Researcher: The target is a CdiI immunity protein domain-containing protein from Actinomadura craniellae. Its site is largely helical, with hydrophobic side chains beside an acidic loop.

Target sequence: MVAQLVKLIVDLTWFLDSCDDEEVDPDWAVKWLEHIAHVLADLPPEQRTAVVTEVSSLATTNRSEAPAKWVASFAEATGLTDPEN

Starting minibinder sequence: SSKPEAVVEKFKRLLELLRELIESLKGEAVESEIEFAIEITDILLEAPEKIPKFKKYKKEFEKLREELEKLKKEFEKKKAA

A model of the two together, with the target as the first chain:
């Protein structure tokens, strides 16, 4: 269950980040990228850890539409590994 | 950079992933996952309004959004009982 949701989140994020400005309005894409990052940052610590673990699994098993290197950096890029304020 | 055909194919795969998630939620629903799936679907519903080549997928996502609302209501009923 968590794995399928995390895969969808990662692949959606890659879609928003990787499309050309001519195909996808960059202001629209950035708005939703920031929204997704905000939702992930608000997750309870146990759920944040589960997301980080599943993202690592996606990277190592190459099961995402995104490049494995991009997936491996996803948690840091979205702030999931950042210390709390 | 992505070609137009590649962008449409990526979007279609997001639809397929959402369908798979909804089928999984029918078996073992967790309220927070249903709510997150609804948020993702709402993002994807804006795409057809911003990107005309995705317009043909709008009704499919609307149908999936309705399925998620039904699942949410069913989950809330079970909690209340």
């Amino acid at each position: 269950m968590v794995a399928q949701l995390v895969k969808l989140i990662v692949d959606l994020t890659w879609f928003l980040d990787s499309c050309d400005d001519e195909e996808v309005d960059p202001d629209w894409a950035v708005k939703w990228l920031e929204h997704i990052a905000h939702v992930l940052a608000d997750l309870p610590p146990e759920q944040r850890t589960a997301v980080v673990t599943e993202v690592s699994s996606l990277a190592t098993t190459n099961r995402s539409e995104a490049p494995a290197k991009w997936v491996a950096s996803f948690a840091e890029a979205t702030g999931l590994t950042d210390p709390e304020n | 950079s992505s070609k137009p055909e590649a962008v449409v194919e990526k979007f279609k795969r997001l639809l397929e992933l959402l369908r798979e998630l909804i089928e999984s939620l029918k078996g073992e629903a967790v309220e927070s996952e249903i709510e997150f799936a609804i948020e993702i679907t709402d993002i994807l519903l804006e795409a057809p309004e911003k990107i005309p080549k995705f317009k043909k997928y709008k009704k499919e996502f609307e149908k999936l959004r309705e399925e998620l609302e039904k699942l949410k209501k069913e989950f809330e009923k079970k909690k209340a009982a």

How do they meet?

Modeller: All structures and outcomes here are computed predictions about the interface, not measurements. The binder's first helix lays L14, L17, L18 and L21 along the target stretch from Q4 to F15. Its second helix sets F36 against target L5, I9, V39 and L40, while binder E46 hydrogen-bonds to target W28 and W32. Each mutant is compared with its parent, the best design so far.

Researcher: Would R13→E + L14→G make the binder hold the target any differently?

Modeller: No, predicted binding is essentially unchanged. In the first helix, position 13 loses its salt bridge to target E65. Glycine gives up leucine's packing against target D11, L12 and F15 and only grazes L8. The binder also shifts, bringing its A6 onto target F15, which may compensate.

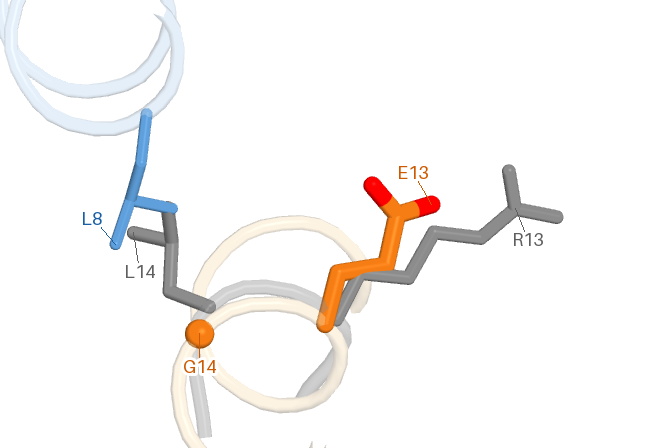
L14→G + R13→E near target L8, with the old binder overlaid on the new pose, old side chains gray, new ones orange and target residues blue. Only one of the repeated predictions is pictured each time, with dashes for its possible hydrogen bonds; the discussion ignores those that don't recur across predictions.

Researcher: Where does L17→R + S24→A stand relative to the parent?

Modeller: Level with it in the predictions. Like leucine, R17 lies against target K7 and L8, and it adds salt bridges to target D11 and E65. Further along the first helix, A24 touches target Q4 but loses serine's hydrogen bond to it. Gain and loss may cancel.

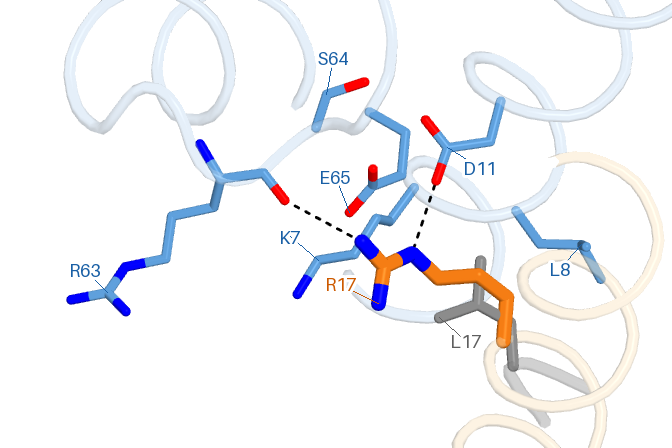
L17→R with target K7, L8, D11 and E65.

Researcher: Does S1→H + L21→Y damage the interface?

Modeller: Yes, binding is predicted to suffer. The binder's first residue loses only a faint contact with target D20. Position 21 moves from target Q4 and L5 to L5 and L8, while binder E33, F36 and I43 each lose some packing. The bulky ring may be displacing the second helix.

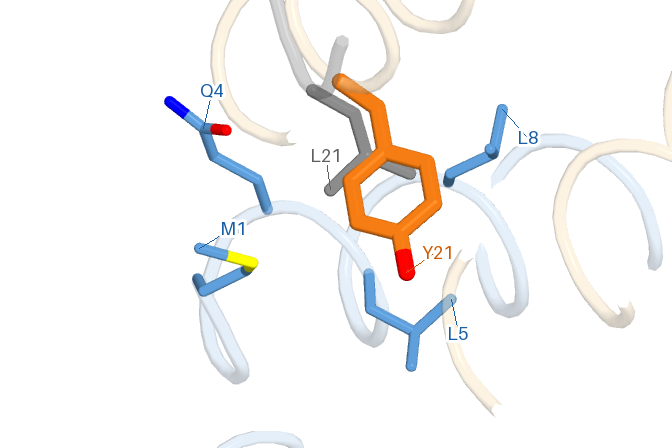
L21→Y with target M1, Q4, L5 and L8.

Researcher: Would E20→K + A47→L change binding?

Modeller: No, hardly at all in the model. Binder E20 only brushes target Q4, and lysine finds no lasting partner. In the second helix, L47 keeps alanine's contact with target W28 and also reaches F15 and V24, but binder V7 leaves target C19. The extra packing brings no net benefit.

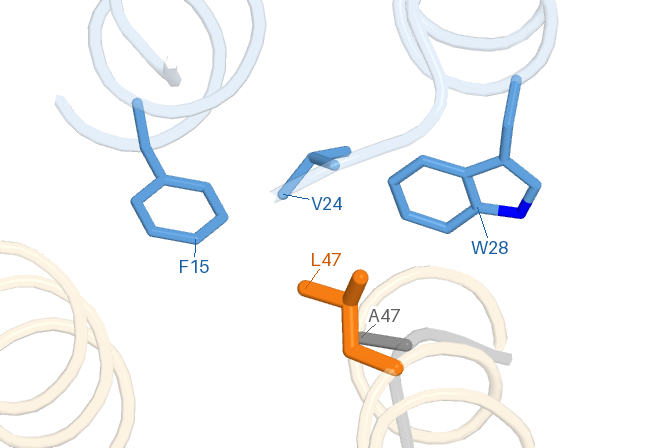
A47→L with target F15, V24 and W28.

Researcher: How does L18→F + A47→D compare with the parent?

Modeller: It falls behind in predicted binding. F18 meets target L8 just as leucine does, while D47 nearly loses target W28. Binder K50 gains a salt bridge to target D25, but binder V7, L14 and L21 lose contacts. A carboxylate may be costly beside the tryptophan, or the larger ring at 18 may disturb the first helix.

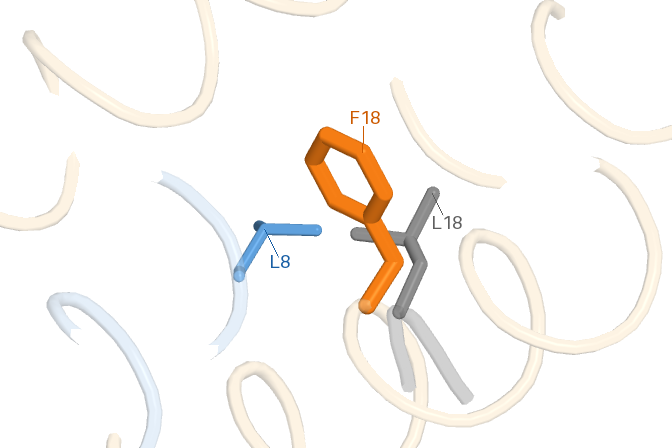
L18→F with target L8.

Researcher: Does F11→Y + R13→N harm the interface?

Modeller: No, binding is expected to hold. Y11 has less contact with target F15 than phenylalanine has, and N13 gives up the salt bridge to target E65. Binder L44 gains packing against target L12, possibly offsetting those losses.

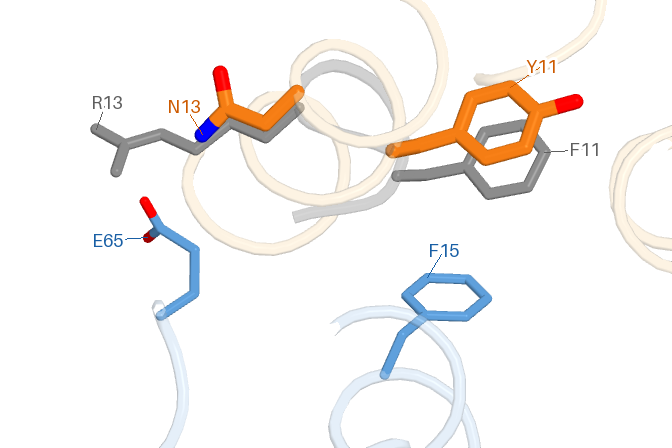
F11→Y + R13→N with target F15 and E65.

Researcher: Would S2→N + L18→M bind any differently?

Modeller: No, the prediction is about the same. In the binder's opening loop, position 2 loses its backbone hydrogen bond to target D20, while binder E33 gains a bond to the backbone of target V2. Methionine, flexible and hydrophobic, preserves leucine's contact with target L8.

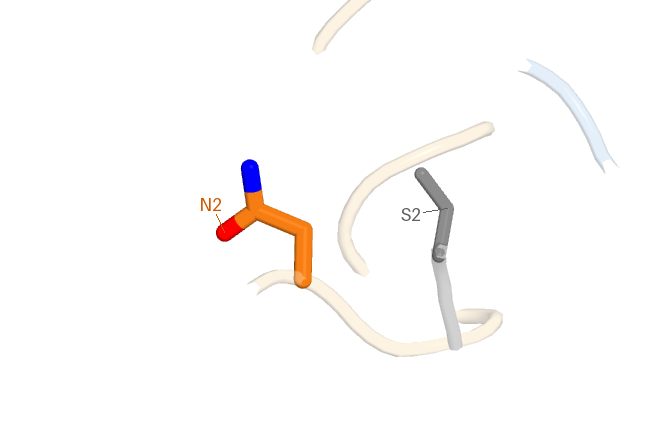
S2→N, with the old binder overlaid on the new pose and no target residue near enough to draw.

Researcher: Where does L17→Q + I51→M stand?

Modeller: Ahead in predicted binding, so it becomes the parent. L17 lies against target K7, L8 and D11; glutamine keeps L8 and hydrogen-bonds to D11, plausibly a better match for that charged edge. In the loop after the second helix, M51 keeps isoleucine's contact with target V24 and extends to W28. Binder E33 and K53 also gain hydrogen bonds to the target backbone. Either substitution, or both, could be responsible.

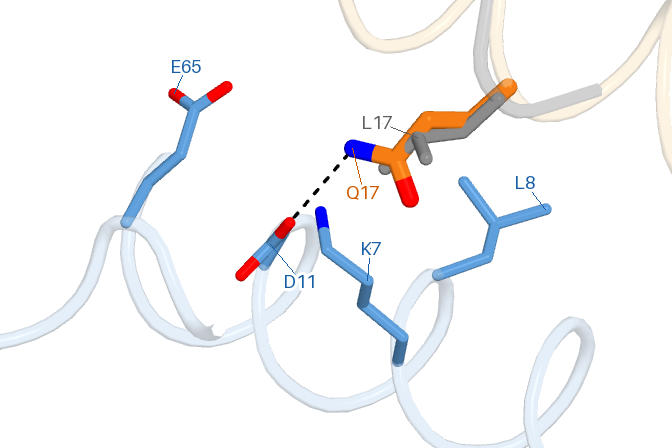
L17→Q with target K7, L8, D11 and E65.

Researcher: Does K10→L + A47→I damage this new parent's interface?

Modeller: Yes, modelled binding suffers. L10 keeps target F15 and adds E65, while I47 keeps target W28 and adds F15. However, binder V7 loses target C19 and E23, and binder I43 loses target W28. Branched side chains converging on F15 may push their neighbours out of place.

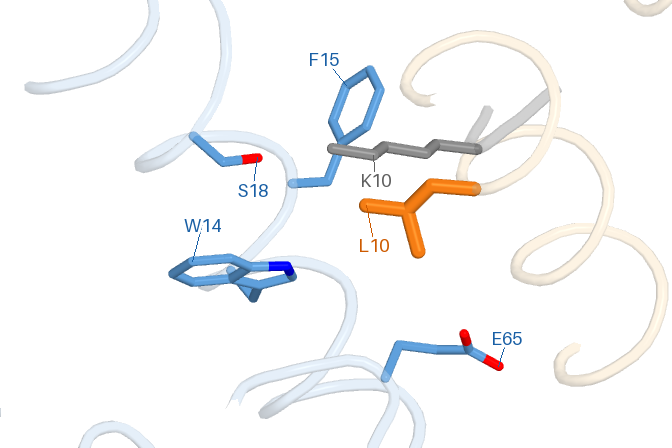
K10→L with target W14, F15, S18 and E65.

Researcher: Would R13→E + Q17→L alter binding?

Modeller: No, it is computed to be much the same. E13 loses the salt bridge to target E65, and the restored leucine trades the hydrogen bond to target D11 for its earlier packing. This hints that the retained M51 matters more than Q17, though the change at 13 prevents a clean comparison.

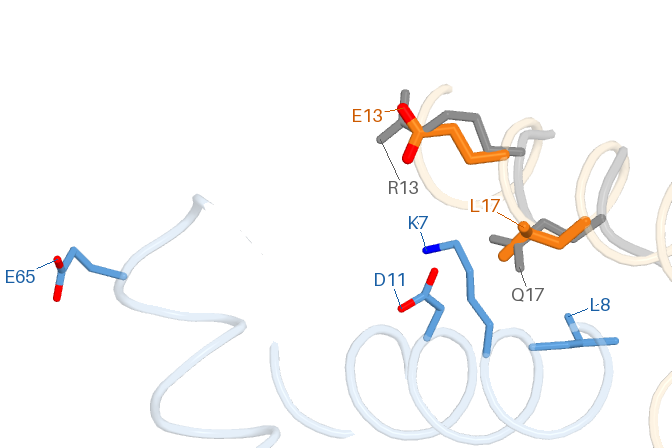
R13→E + Q17→L with target K7, L8, D11 and E65.

Researcher: Where does L21→I + E46→D fall against the parent?

Modeller: Level, by prediction. I21 keeps target Q4 and L5 and adds M1 and L8. The shorter D46 still hydrogen-bonds to target W28 and W32, although it loses packing against W28 and a salt bridge to target K31. Both substitutions conserve their chemistry, which may explain the tolerance.

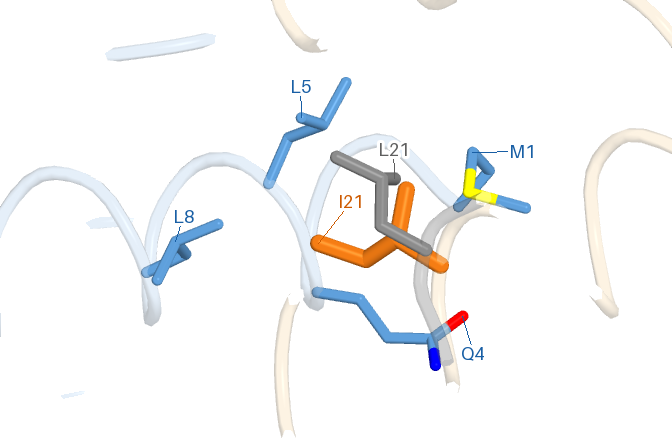
L21→I with target M1, Q4, L5 and L8.

Researcher: Does L14→M + E39→D hurt the interface?

Modeller: No, predicted binding holds. M14 stays on target L12 and F15 while exchanging D11 for L8, so the hydrophobic patch remains covered. In the second helix, D39 preserves glutamate's hydrogen bond to target H35 and also rests against it.

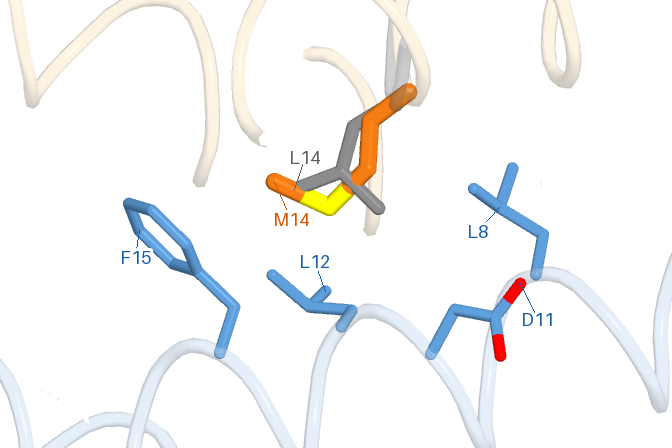
L14→M with target L8, D11, L12 and F15.

Researcher: Would L21→H + M51→R bind differently from the parent?

Modeller: Yes, more weakly in the prediction. H21 keeps target L5 and swaps Q4 for M1, placing a polar ring among hydrophobic side chains. R51 leaves target V24 and W28 to lie against D25 and hydrogen-bond to the backbone of target D21 and E22. Those polar contacts may not repay the lost hydrophobic packing.

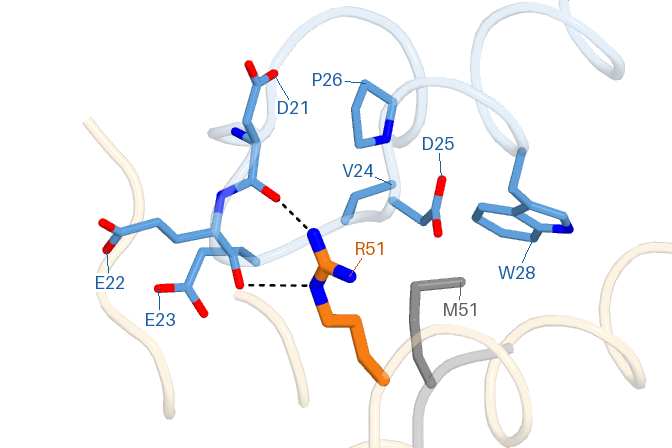
M51→R with the target stretch from D21 to P26, and W28.

Researcher: How does V7→W + I43→V rank?

Modeller: Behind the parent in modelled binding. In the first helix, V7 sits against target F15, C19 and E23, whereas tryptophan meets S18 and C19. In the second, the shorter V43 keeps target W28 and W32 but no longer reaches I36. One side chain may be too large, or the other too small.

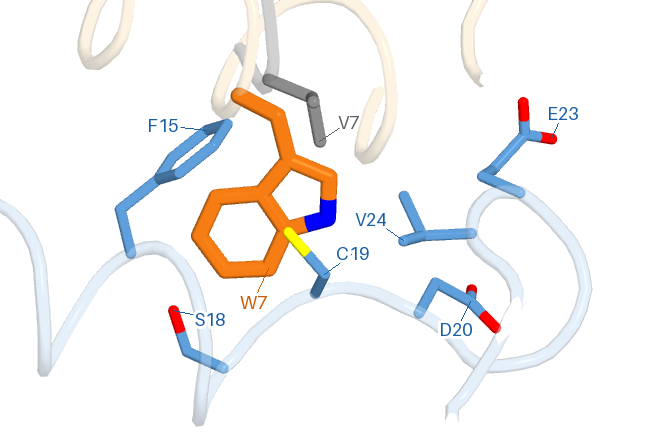
V7→W with target F15, S18, C19 and E23.

Researcher: Does R13→S + E39→M damage the interface?

Modeller: No, binding is predicted to benefit, and this mutant becomes the parent. S13 replaces the salt bridge to target E65 with a hydrogen bond. M39 gives up a hydrogen bond to target H35 to lie against both H35 and V39, a surface that may prefer a nonpolar partner. Binder F36 also reaches target L43, and binder K10 bonds to target S18. Neither substitution can take sole credit.

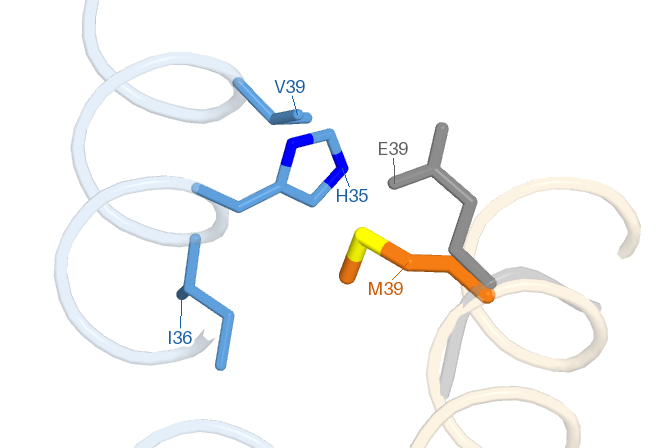
E39→M with target H35, I36 and V39.

Researcher: Would F11→H + K50→R change how this parent binds?

Modeller: Yes, it is expected to bind more weakly. H11 still meets target F15, and R50, ending the second helix, still meets target W28, so the direct contacts do not explain the result. Losses elsewhere may contribute, including binder S2's hydrogen bond to target D20 and binder L14's contact with target L8.

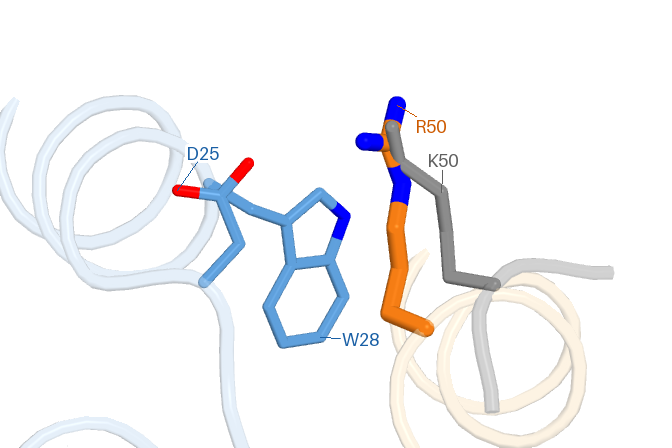
K50→R with target D25 and W28.

Researcher: Where does E28→Y + F36→L stand?

Modeller: Level with the parent in computed binding. Loop position 28 loses only a glancing contact with target M1. L36 keeps target L5 and L43 and adds M1, but gives up I9, V39 and L40. A smaller hydrophobic residue seems sufficient, perhaps helped by new packing from binder V7, L21 and E33.

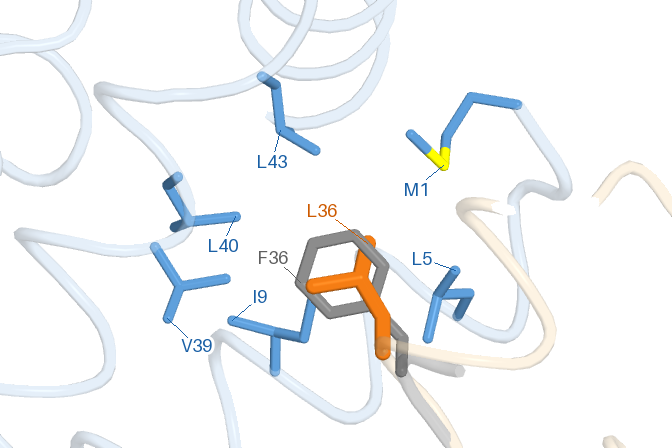
F36→L with target M1, L5, I9, V39, L40 and L43.

Researcher: Does V7→T + F36→G harm the interface?

Modeller: Yes, predicted binding suffers. T7 keeps valine's contacts with target C19 and E23, adds F15 and hydrogen-bonds to E23. G36 scarcely reaches target L5 and abandons I9, V39, L40 and L43. Uncovering that patch is the likelier cause, and glycine may also loosen the helix, though the substitutions are not separated.

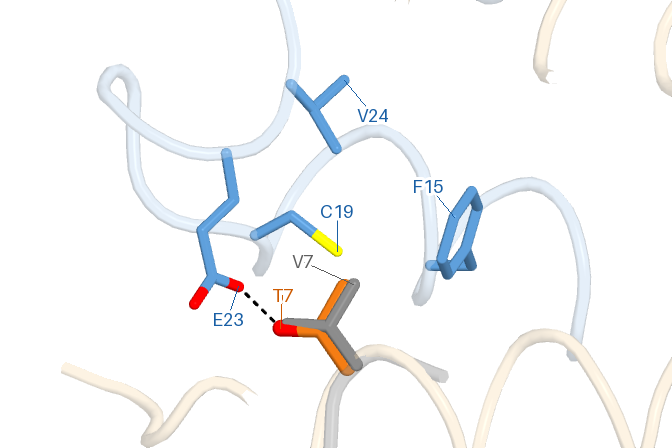
V7→T with target F15, C19, E23 and V24.

Researcher: Would K10→G + S13→E make a difference to binding?

Modeller: No, essentially none is predicted. G10 loses lysine's hydrogen bond to target S18 and most of its contact with F15. E13 replaces the hydrogen bond to target E65 with a nearby like charge. Binder V7 gains target F15, but the contacts do not readily explain the tolerance.

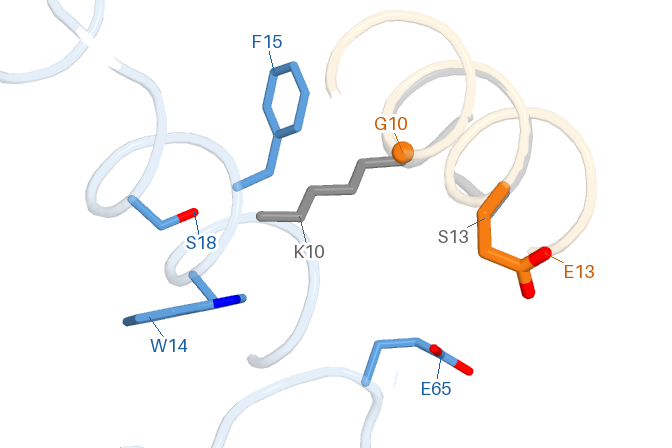
K10→G + S13→E with target W14, F15, S18 and E65.

Researcher: Which design is best overall?

Modeller: The one carrying R13→S + L17→Q + E39→M + I51→M. Its predicted binding is far better than the starting design's, and its interface is modelled with confidence.

Final sequence: SSKPEAVVEKFKSLLEQLRELIESLKGEAVESEIEFAIMITDILLEAPEKMPKFKKYKKEFEKLREELEKLKKEFEKKKAA

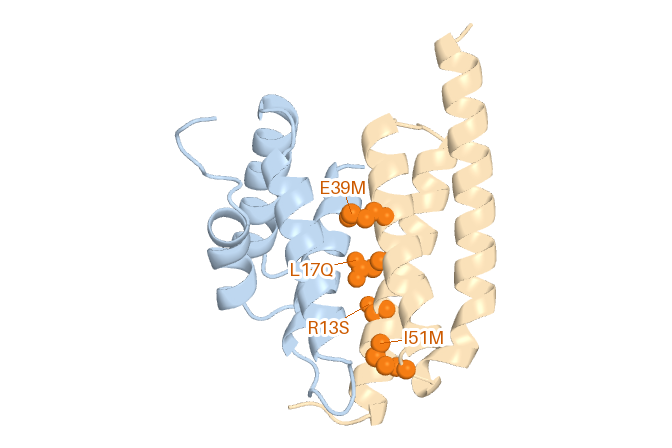
The final complex, with the target pale blue, the binder pale orange and side chains that differ from the start as orange spheres.

Researcher: What does this target want from a binder?

Modeller: The predictions favor a hydrophobic core, with binder L14, L18, L21, F36, I40 and I43 covering target L5, L8, L12, F15, W32 and their neighbours. Position 21 accepts leucine or isoleucine, and 36 phenylalanine or leucine. Either acidic residue at 46 can hydrogen-bond to target W28 and W32.

Around that core, they favor methionine at 51 against target V24 and W28, paired with glutamine at 17, and methionine at 39 against target H35 and V39, paired with serine at 13. The polar contacts at 10, 13 and 17 look replaceable, and even L14 can go when the pose shifts.

The warnings all come from paired substitutions, so each is tentative. The predictions disfavor tyrosine or histidine at 21, glycine at 36, arginine at 51, and tryptophan at 7 with a shortened 43. They also disfavor aspartate or isoleucine at 47 in the combinations seen, and histidine at 11 with arginine at 50. Above all, they favor extending the packing without dislodging the contacts already in place.